MaoC-like domain-containing protein (Archaea): antibody Fv mutants

Target, MaoC-like domain-containing protein: MRYEDFKIGYKGEFSMTITEEKNKQFGDLVGDHNPVHFDEKRMKKSIFGRRATNGFLTESIIGSTLVKMFTSEDSIVIALKKEIKLMAPVFIGDTITATVTVKGTYPEKQRLLCDAIVKKQDAAEVVKAEFLVKILEV
Starting Fv, the first parent (HC heavy chain, LC light chain, each numbered sequentially): VH: EVQLVESGGGLVQPGGSLRLSCAASGFDITEHWMHWVRQAPGKGLEWVAAIYADDGDTYYADSVKGRFTISADTSKNTAYLQMNSLRAEDTAVYYCSRSGDPQALDVWGQGTLVTVSS VL: DIQMTQSPSSLSASVGDRVTITCRASQDILFFLAWYQQKPGKAPKLLIYSASSLQSGVPSRFSGSRSGTDFTLTISSLQPEDFATYYCQQGYSHRITFGQGTKVEIK

Predicted structure:
């Protein structure tokens, strides 16, 4: 597919289950060992009741979705800007699904404006986002 | 299975005392906040007290502070509500509950009726 | 303490109707909001936690949403078993508080 094929309303999805191992690996990878994500005893007493997973990990699957939608032998997607709202917690064991939808086009620079929503298995919205992306044709 | 069973309700005169029990099974109360919530006849839910059973940290509604004491016996897996200086407005069904995450009450007992009448 | 103002106090609806119940917090409580269903003579039952997360075993016709300090419980297609009183509850503090309740009457 090429830039002109990506119409308003075009969408894609990607899902991931957040495991204990993924939570640990992400924290180690980026050096984020915030007790909110790792200290079970402290979080049990807190108003959270348990550890919350890292919001950066949750939003990351929007990138996977963009690649699935826009990258092919003919095109590469590059994210230019993003705006992220973290709406609700995600816990270990949750399955999250990102849905990305093209909502605007800027043909002169071959850019797309996309909405993204990440939901849990119970349809709870956990991330809302807007992405400006560029399609590089090859 | 996870259960909470309240007991100790009954009829008591104003100024009297009563002790409610909340026996837990299927889970360890030291891992949770335990709550008492009451409901007067025909009225809504009113939170009464909370305890973190592991360390004994407590909170009370202003309407009961100084008169009621929440406690826990972790060896019996049981929470208690000691109610002193009872008043007619304390008449209610008293529910025991536990907090899940985050601070939602995911397990409730069936309630025990307390009637304060002169 | 954080006050939860729930509306309406009661409503009547037909089977199949979309029903919405609202709850407003007196201050920002983030997503720390739960919804309960209570049938006559029974203990309350948790429906929604974290403003929008569905408790296990609760039918998917129930949903929750948040806009700032305004929270909404939605029943997408009312069923006969949904006749009950509904309560919101904030959990932003260990001193939790409930809304006043909304009685839903079928027909």
């Amino acid at each position: 597919m090429r830039y002109e094929d990506f119409k308003i309303g075009y969408k894609g999805e990607f899902s991931m289950t957040i495991t204990e191992e993924k939570n640990k690996q992400f924290g180690d990878l980026v050096g984020d060992h915030n007790p909110v994500h790792f200290d079970e005893k402290r979080m049990k007493k807190s108003i959270f009741g348990r550890r919350a997973t890292n919001g950066f990990l949750t939003e990351s699957i929007i990138g996977s979705t963009l690649v699935k939608m826009f990258t092919s032998e003919d095109s590469i997607v590059i994210a230019l800007k993003k705006e992220i709202k973290l709406m609700a917690p995600v816990f270990i064991g949750d399955t999250i699904t990102a849905t990305v939808t093209v909502k605007g086009t800027y043909p002169e620079k071959q850019r797309l404006l996309c909405d993204a929503i990440v939901k849990k298995q119970d349809a709870a919205e956990v991330v809302k986002a807007e992405f400006l992306v560029k399609i590089l044709e090859v | 299975e996870v259960q909470l069973v309240e007991s100790g309700g009954g009829l008591v005169q104003p100024g009297g005392s009563l002790r409610l029990s909340c026996a837990a099974s299927g889970f360890d109360i030291t891992e949770h906040w335990m709550h008492w919530v009451r409901q007067a006849p025909g009225k809504g839910l009113e939170w009464v007290a909370a305890i973190y059973a592991d360390d004994g940290d407590t909170y009370y509604a202003d309407s009961v502070k100084g008169r009621f004491t929440i406690s826990a016996d972790t060896s019996k897996n049981t929470a208690y509500l000691q109610m002193n200086s009872l008043r007619a407005e304390d008449t209610a069904v008293y529910y025991c509950s536990r907090s899940g995450d985050p601070q939602a009450l995911d397990v409730w007992g069936q309630g025990t009726l307390v009637t304060v009448s002169s | 303490d954080i006050q939860m103002t729930q509306s309406p106090s009661s409503l009547s609806a037909s089977v199949g109707d979309r029903v919405t119940i609202t709850c407003r917090a007196s201050q920002d409580i983030l997503f720390f909001l739960a919804w309960y269903q209570q049938k006559p003579g029974k203990a309350p039952k948790l429906l929604i936690y974290s403003a929008s997360s569905l408790q296990s075993g609760v039918p998917s016709r129930f949903s929750g949403s948040r806009s700032g300090t305004d929270f909404t419980l939605t029943i997408s297609s009312l069923q006969p078993e949904d006749f009950a009183t509904y309560y919101c509850q904030q959990g932003y503090s260990h001193r939790i508080t409930f809304g006043q309740g909304t009685k839903v009457e079928i027909k």

The structures and effects described here were computed by a structure prediction model, not measured, and real binding may differ.

1. The first mutant carried HC Y52W + LC F31R. In the parent, HC Tyr52 (CDR-H2) packed on target Lys45, and LC Phe31 (CDR-L1) lay against target Phe48, Ala88 and Pro89. There was reason to expect that the pair made binding to the target far weaker, so the parent stayed. Neither new residue could be placed reliably. A charged arginine was probably a poor match for the largely hydrophobic patch under LC position 31, but the two effects could not be separated.

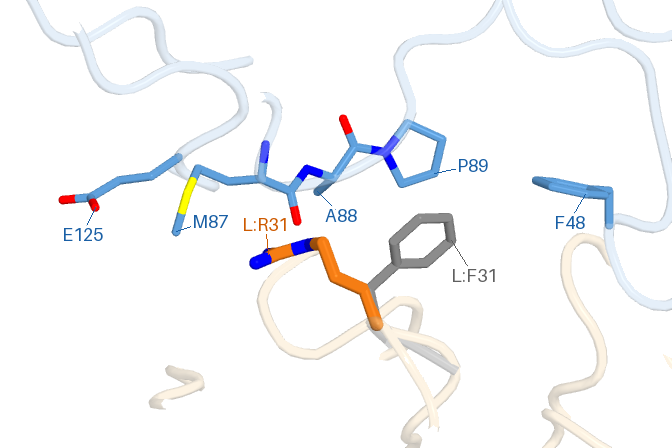
Close-up of LC F31R laid onto the parent's pose, with the old side chain gray, the new one orange and target Phe48, Met87, Ala88, Pro89 and Glu125 blue. These views use one predicted model apiece and draw its polar contacts as dashes; the text counts only contacts that most of the models share.

2. HC P102G + LC H94Y changed both CDR3 loops. HC Pro102 had touched target Phe48, and LC His94 had packed on target Ile47. With both mutations introduced, the predicted verdict for binding was no real change, and the parent was kept. HC Gly102 formed a backbone-to-backbone hydrogen bond with target Phe48. The LC Tyr94 side chain bonded to the backbone of target Lys45 and packed on Ser46 and Ile47. These contacts may have made up for the lost proline side chain.

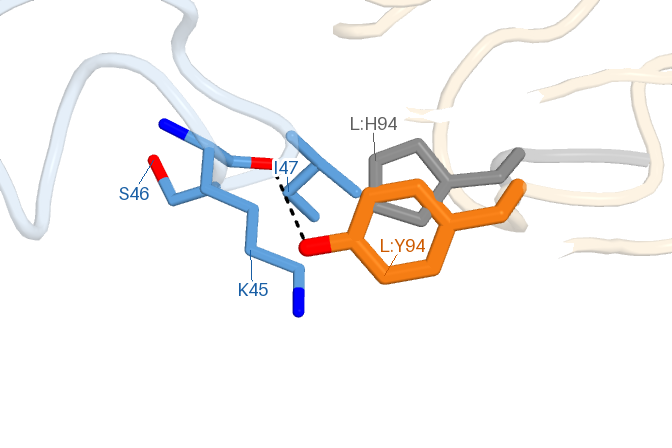
Close-up of LC H94Y with target Lys45, Ser46 and Ile47.

3. HC W33M + HC D57W altered two residues facing target Lys45. HC Trp33 (CDR-H1) packed on that lysine and its side chain bonded to the lysine's backbone; HC Asp57 (CDR-H2) formed a salt bridge with it. Binding to the target was assessed for the double mutant, which was predicted to bind far less strongly than the parent. The parent was retained. The model settled on no dependable position for Met33 or Trp57. Tryptophan has no negative charge to offer a lysine, which probably contributed, though the share of each mutation is unknown.

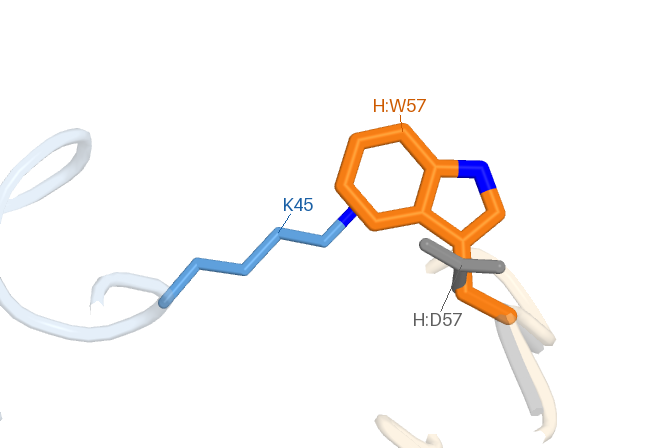
Close-up of HC D57W laid onto the parent's pose, with target Lys45.

4. HC Y52L was made alone, replacing the tyrosine that packed on target Lys45. As long as it was included, the binder was expected to underperform the parent by a wide margin, and the parent stayed in place. Leu52 had no trustworthy placement. Leucine lacks both the aromatic ring and the polar hydroxyl of tyrosine, and that loss is the likely reason.

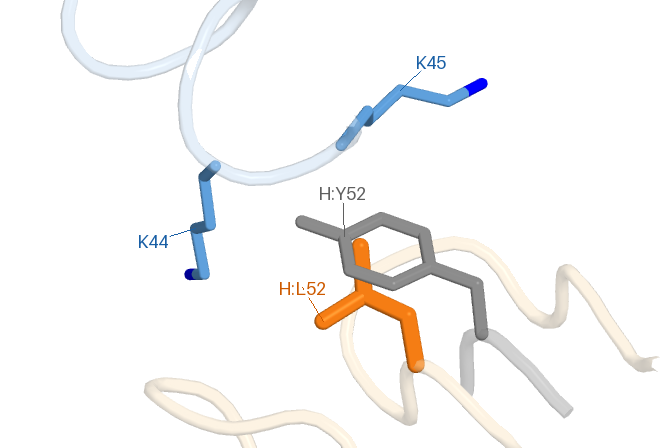
Close-up of HC Y52L with target Lys44 and Lys45.

5. LC S53G + LC Y92I came next. The LC Ser53 side chain (CDR-L2) had bonded to target Lys120, while LC Tyr92 (CDR-L3) made only marginal contact with target Ile47. The complex between the target and this mutant was predicted to bind more tightly than the parent, and the mutant became the new parent. Gly53 grazed target Asp122 and Ala124, and Ile92 still only grazed Ile47. Nearby, LC Tyr49 now bonded to and packed on Asp122, and the LC Ser52 side chain bonded to the backbone of Glu125, while LC Leu54 lost its earlier hydrogen bond and packing with Asp122. The small glycine may have left room for these neighbors, but the pair was not tested apart.

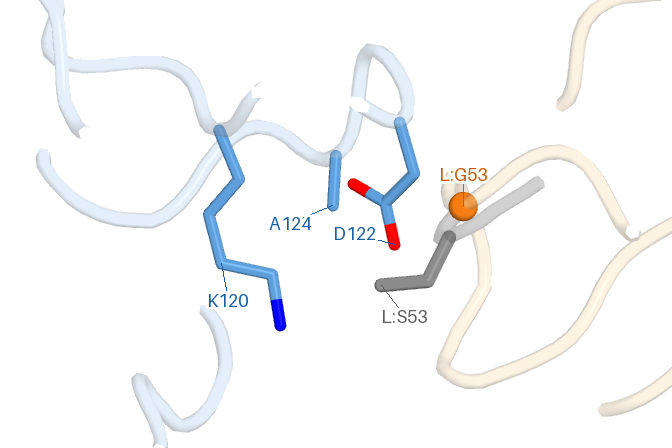
Close-up of LC S53G with target Lys120, Asp122 and Ala124.

6. LC Y49P + LC S52P + LC L54I covered three neighbors at the target's Asp122 to Glu125 stretch. In the parent, Tyr49 bonded to and packed on Asp122, the Ser52 side chain bonded to the backbone of Glu125, and Leu54 shared a backbone-to-backbone hydrogen bond with Asp122. The triple mutant was predicted likely to bind the target less avidly than the parent, which was kept. Pro49 had no lasting contact, Pro52 packed on Ala124, and Ile54 only brushed Asp122. HC Pro102 also lost touch with target Phe48. Proline side chains cannot form the hydrogen bonds made by Tyr49 and Ser52, a probable factor within this set.

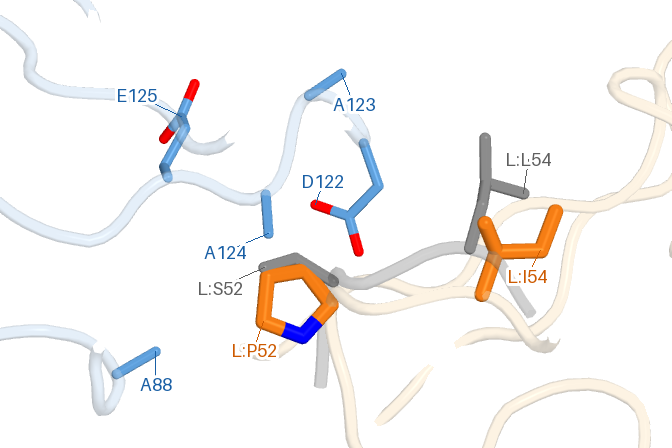
Close-up of LC S52P + LC L54I with target Ala88, Asp122, Ala123, Ala124 and Glu125.

7. HC D101E + LC F31L changed one residue on each chain. HC Asp101 (CDR-H3) held a salt bridge with target Arg50 and packed on Gly49 and Arg50; LC Phe31 packed on target Phe48, Ala88 and Pro89. There was reason to expect that this mutant bound the target far more weakly, and the parent remained. Glu101 kept the salt bridge and touched Arg50 and Phe91. Leu31 kept Ala88 and Pro89 but lost Phe48, perhaps because it is smaller than phenylalanine. These modest shifts do not explain so large a predicted drop.

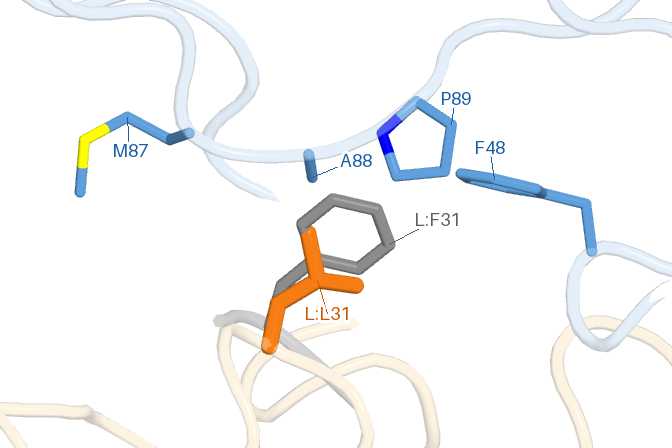
Close-up of LC F31L with target Phe48, Met87, Ala88 and Pro89.

8. LC F31V + LC Y49W returned to two light-chain contacts: Phe31 on target Phe48, Ala88 and Pro89, and Tyr49 bonded to and packed on target Asp122. With the two introduced, the predicted verdict for binding was impairment, so the parent was not replaced. Val31 made slight contact with Met87 and Pro89, and Trp49 with Lys120 and Asp122. Valine is much smaller than phenylalanine and may have covered the patch less well, but the tryptophan could equally have been at fault.

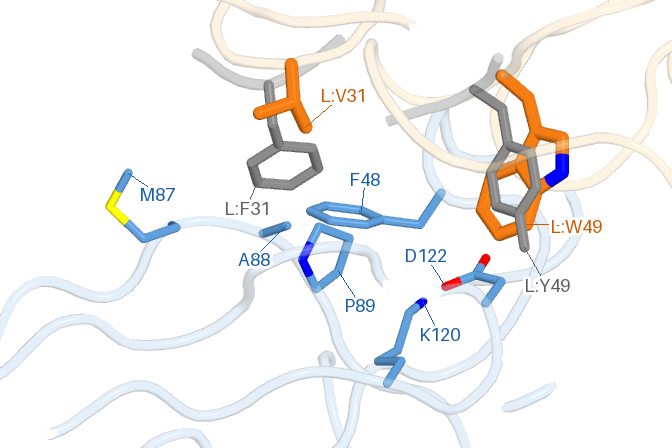
Close-up of LC F31V + LC Y49W with target Phe48, Met87, Ala88, Pro89, Lys120 and Asp122.

9. HC P102V was a single mutation at the CDR-H3 proline that packed on target Phe48. When binding to the target was assessed, the mutant was predicted to bind more strongly than the parent, and it became the new parent. Val102 formed a backbone-to-backbone hydrogen bond with Phe48 and packed on Phe91. HC Asp101 also moved its packing from Gly49 and Arg50 to Phe91. A hydrophobic valine probably suits the aromatic Phe91.

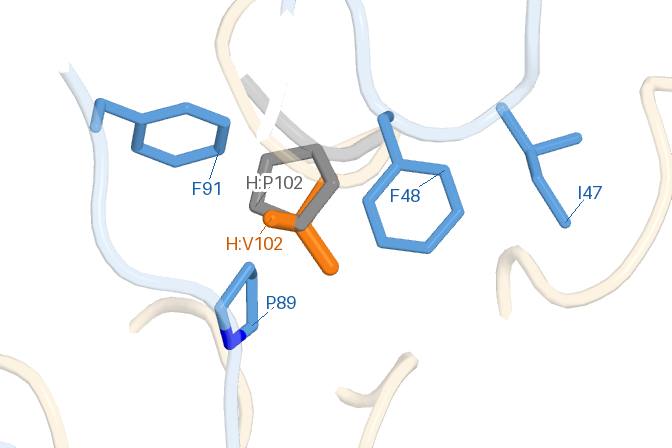
Close-up of HC P102V with target Ile47, Phe48, Pro89 and Phe91.

10. HC E31D shortened the CDR-H1 acid that formed a salt bridge with target Lys44. As long as it was included, the binder was expected to track the parent closely, and the parent was left unchanged. Asp31 kept the salt bridge and also packed on Lys44. The conserved negative charge likely explains the small effect.

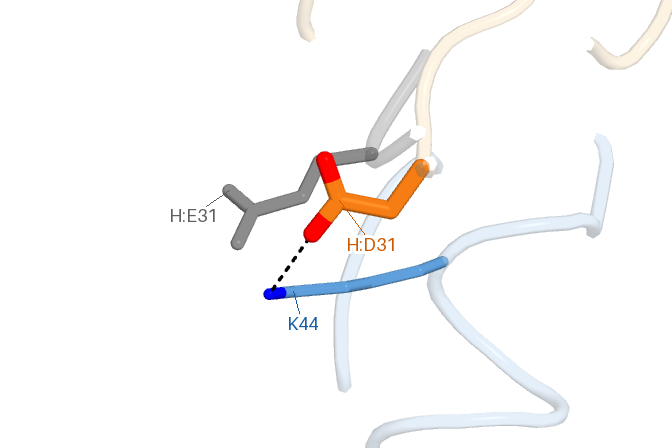
Close-up of HC E31D with target Lys44.

11. HC Y52D + LC S50I + LC S52I spanned both chains. HC Tyr52 packed on target Lys44 and Lys45, LC Ser50 grazed Ala88 and Pro89, and the LC Ser52 side chain bonded to the backbone of Glu125. The complex between the target and this mutant was predicted to bind far less tightly than the parent, which was kept. None of the three new residues had a credible position. Since HC Y52L alone was also predicted to be far weaker, losing the tyrosine may account for much of this, but the serine changes cannot be cleared.

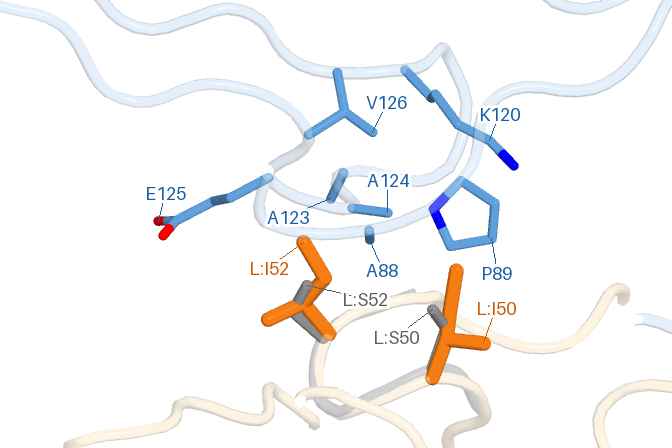
Close-up of LC S52I + LC S50I laid onto the parent's pose, with target Ala88, Pro89, Lys120, Ala123, Ala124, Glu125 and Val126.

12. LC F31M + LC S52T + LC I96L followed. Phe31 packed on target Phe48, Met87, Ala88 and Pro89; the Ser52 side chain bonded to the backbone of Glu125; Ile96 (CDR-L3) had no lasting target contact. The triple mutant was predicted likely to bind the target more avidly than the parent, and it took over as the parent. Met31 packed on Ala88 and Pro89 only. Thr52 kept the hydrogen bond and added packing on Glu125, while Leu96 still touched nothing. Threonine keeps serine's hydroxyl and adds a methyl group, which may have helped, but no single mutation can be credited.

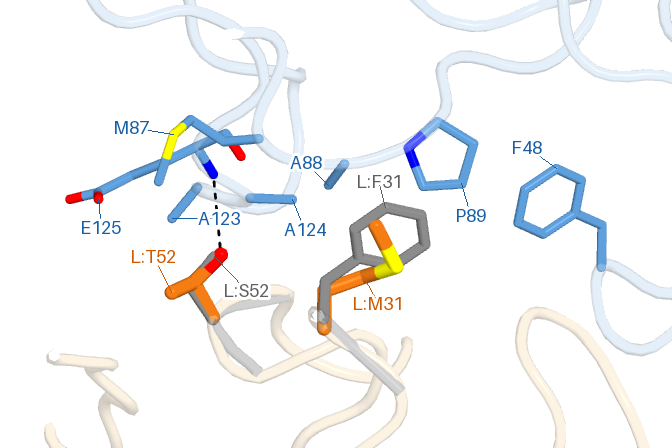
Close-up of LC F31M + LC S52T with target Phe48, Met87, Ala88, Pro89, Ala123, Ala124 and Glu125.

13. HC G100N changed a CDR-H3 glycine that had no lasting target contact. There was reason to expect that it made binding to the target far weaker, and the parent stood. Asn100 made no lasting contact either. Around it, HC Asp101 gained a backbone-to-backbone hydrogen bond with target Gly49 and packing on Arg50, and the HC Gln103 side chain bonded to the backbone of Ile47. HC Val102 lost its backbone bond with Phe48, and LC Tyr49 its bond to Lys120. This mixed picture does not explain the size of the drop; perhaps the loop has little room for a side chain here.

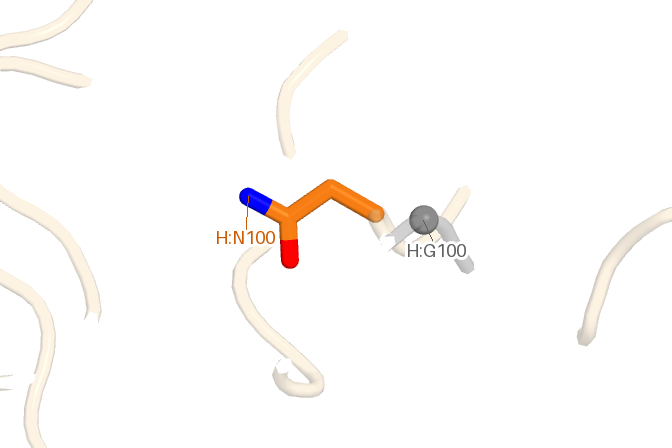
Close-up of HC G100N, with no target residue close enough to be drawn.

14. HC G100I + LC F32K + LC G53Y combined three loops. HC Gly100 had no lasting target contact, LC Phe32 (CDR-L1) packed on target Ile47 and Phe48, and LC Gly53 grazed Asp122 and Ala124. With all three introduced, the predicted verdict for binding was severe impairment, and the parent was kept. No new residue could be positioned with confidence. A charged lysine was probably ill suited to hydrophobic Ile47 and Phe48, though any of the three may have done the damage.

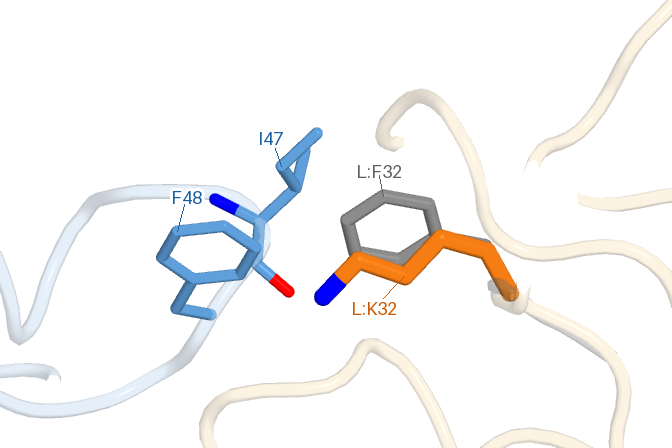
Close-up of LC F32K laid onto the parent's pose, with target Ile47 and Phe48.

15. LC M31W + LC T52N + LC G53Y altered three light-chain residues. Met31 packed on target Ala88 and Pro89, Thr52 packed on Glu125 while its side chain bonded to that residue's backbone, and Gly53 made slight contact with Asp122 and Ala124. Binding to the target was assessed, and the mutant was predicted to bind far less strongly than the parent, which remained. Trp31 kept its contacts, and Asn52 only grazed Ala88, Ala124 and Glu125. Tyr53 packed on Ala88, Lys120, Ala124 and Val126, and its side chain bonded to the backbone of Pro89. Elsewhere, LC Tyr49 lost its bonds to Lys120 and Asp122, and HC Val102 its packing on Phe91. The added bulk may have disturbed these neighbors.

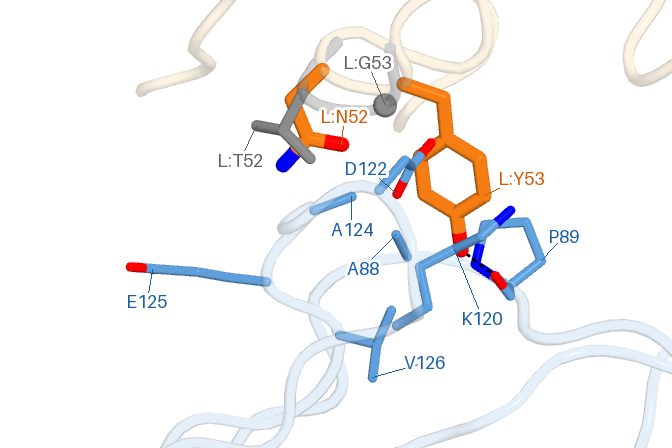
Close-up of LC G53Y + LC T52N with target Ala88, Pro89, Lys120, Asp122, Ala124, Glu125 and Val126.

16. HC D101W + HC V102K altered adjacent CDR-H3 residues. Asp101 held a salt bridge with target Arg50 and packed on Phe91; Val102 had a backbone-to-backbone hydrogen bond with Phe48 and packed on Pro89 and Phe91. As long as both were included, the binder was expected to underperform the parent by a wide margin, and the parent was not replaced. Trp101 packed on Phe48, Arg50, Ala52, Pro89 and Phe91, and Lys102 kept the backbone bond and packed on Phe48. LC Met31 lost Ala88 and Pro89, and LC Thr52 its bond to Glu125. Tryptophan has no charge to pair with Arg50, a likely part of the loss.

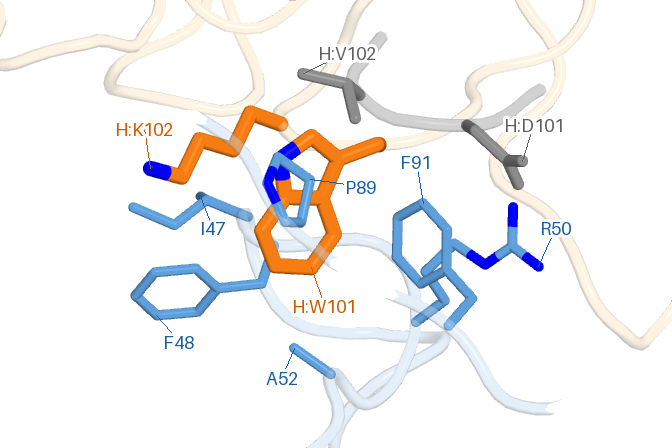
Close-up of HC D101W + HC V102K with target Ile47, Phe48, Arg50, Ala52, Pro89 and Phe91.

The best design overall was the mutant from paragraph 12, which carried HC P102V + LC F31M + LC S52T + LC S53G + LC Y92I + LC I96L relative to the start. It was predicted to bind far more strongly than the starting Fv.

Final Fv: VH: EVQLVESGGGLVQPGGSLRLSCAASGFDITEHWMHWVRQAPGKGLEWVAAIYADDGDTYYADSVKGRFTISADTSKNTAYLQMNSLRAEDTAVYYCSRSGDVQALDVWGQGTLVTVSS VL: DIQMTQSPSSLSASVGDRVTITCRASQDILMFLAWYQQKPGKAPKLLIYSATGLQSGVPSRFSGSRSGTDFTLTISSLQPEDFATYYCQQGISHRLTFGQGTKVEIK

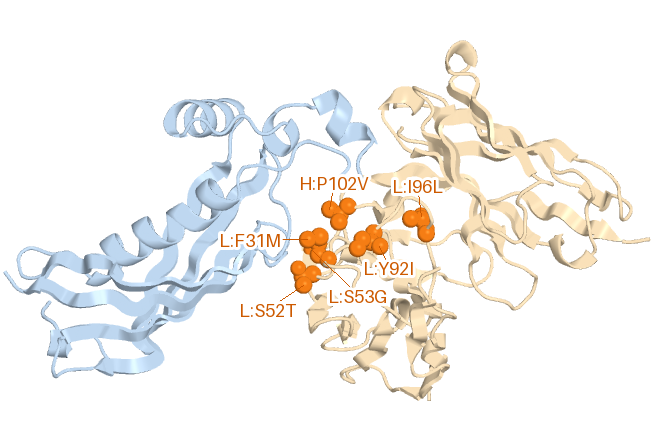
The whole final complex, with the target pale blue, the binder pale orange and the side chains that differ from the start shown as orange spheres.

What this target wants from a binder

The predictions favored negative charge opposite the target's basic residues. HC Glu31 paired with Lys44, where aspartate served about as well; HC Asp55 and Asp57 paired with Lys45, and HC Asp101 with Arg50. Asp55 was never varied, and Asp57 and Asp101 were changed only alongside other residues. HC Trp33 and Tyr52 completed the lysine contacts. Tyr52 has the clearest support, since its change to leucine alone was predicted to be very costly.

On CDR-H3, the predictions favored a small hydrophobic residue at HC 102, where valine met Phe91 and Pro89, and glycine at HC 100, which touched nothing yet tolerated asparagine badly.

On the light chain, position 31 faced Ala88 and Pro89 and appeared to suit an uncharged, flexible or aromatic side chain such as methionine or phenylalanine, though every change there came with others. Phe32 packed on Ile47 and Phe48. Tyr49 bonded to Lys120 and Asp122, position 52 favored a small hydroxyl residue beside Glu125, and position 53 favored glycine. At position 94, histidine and tyrosine both seemed acceptable.

The predictions advise against placing lysine or arginine on the hydrophobic patch, removing the acids that face Lys44, Lys45 and Arg50, or adding bulk at HC 100 or LC 53. More contacts did not guarantee a better prediction: the mutants with Tyr53 or Trp101 gained several and still fell far behind.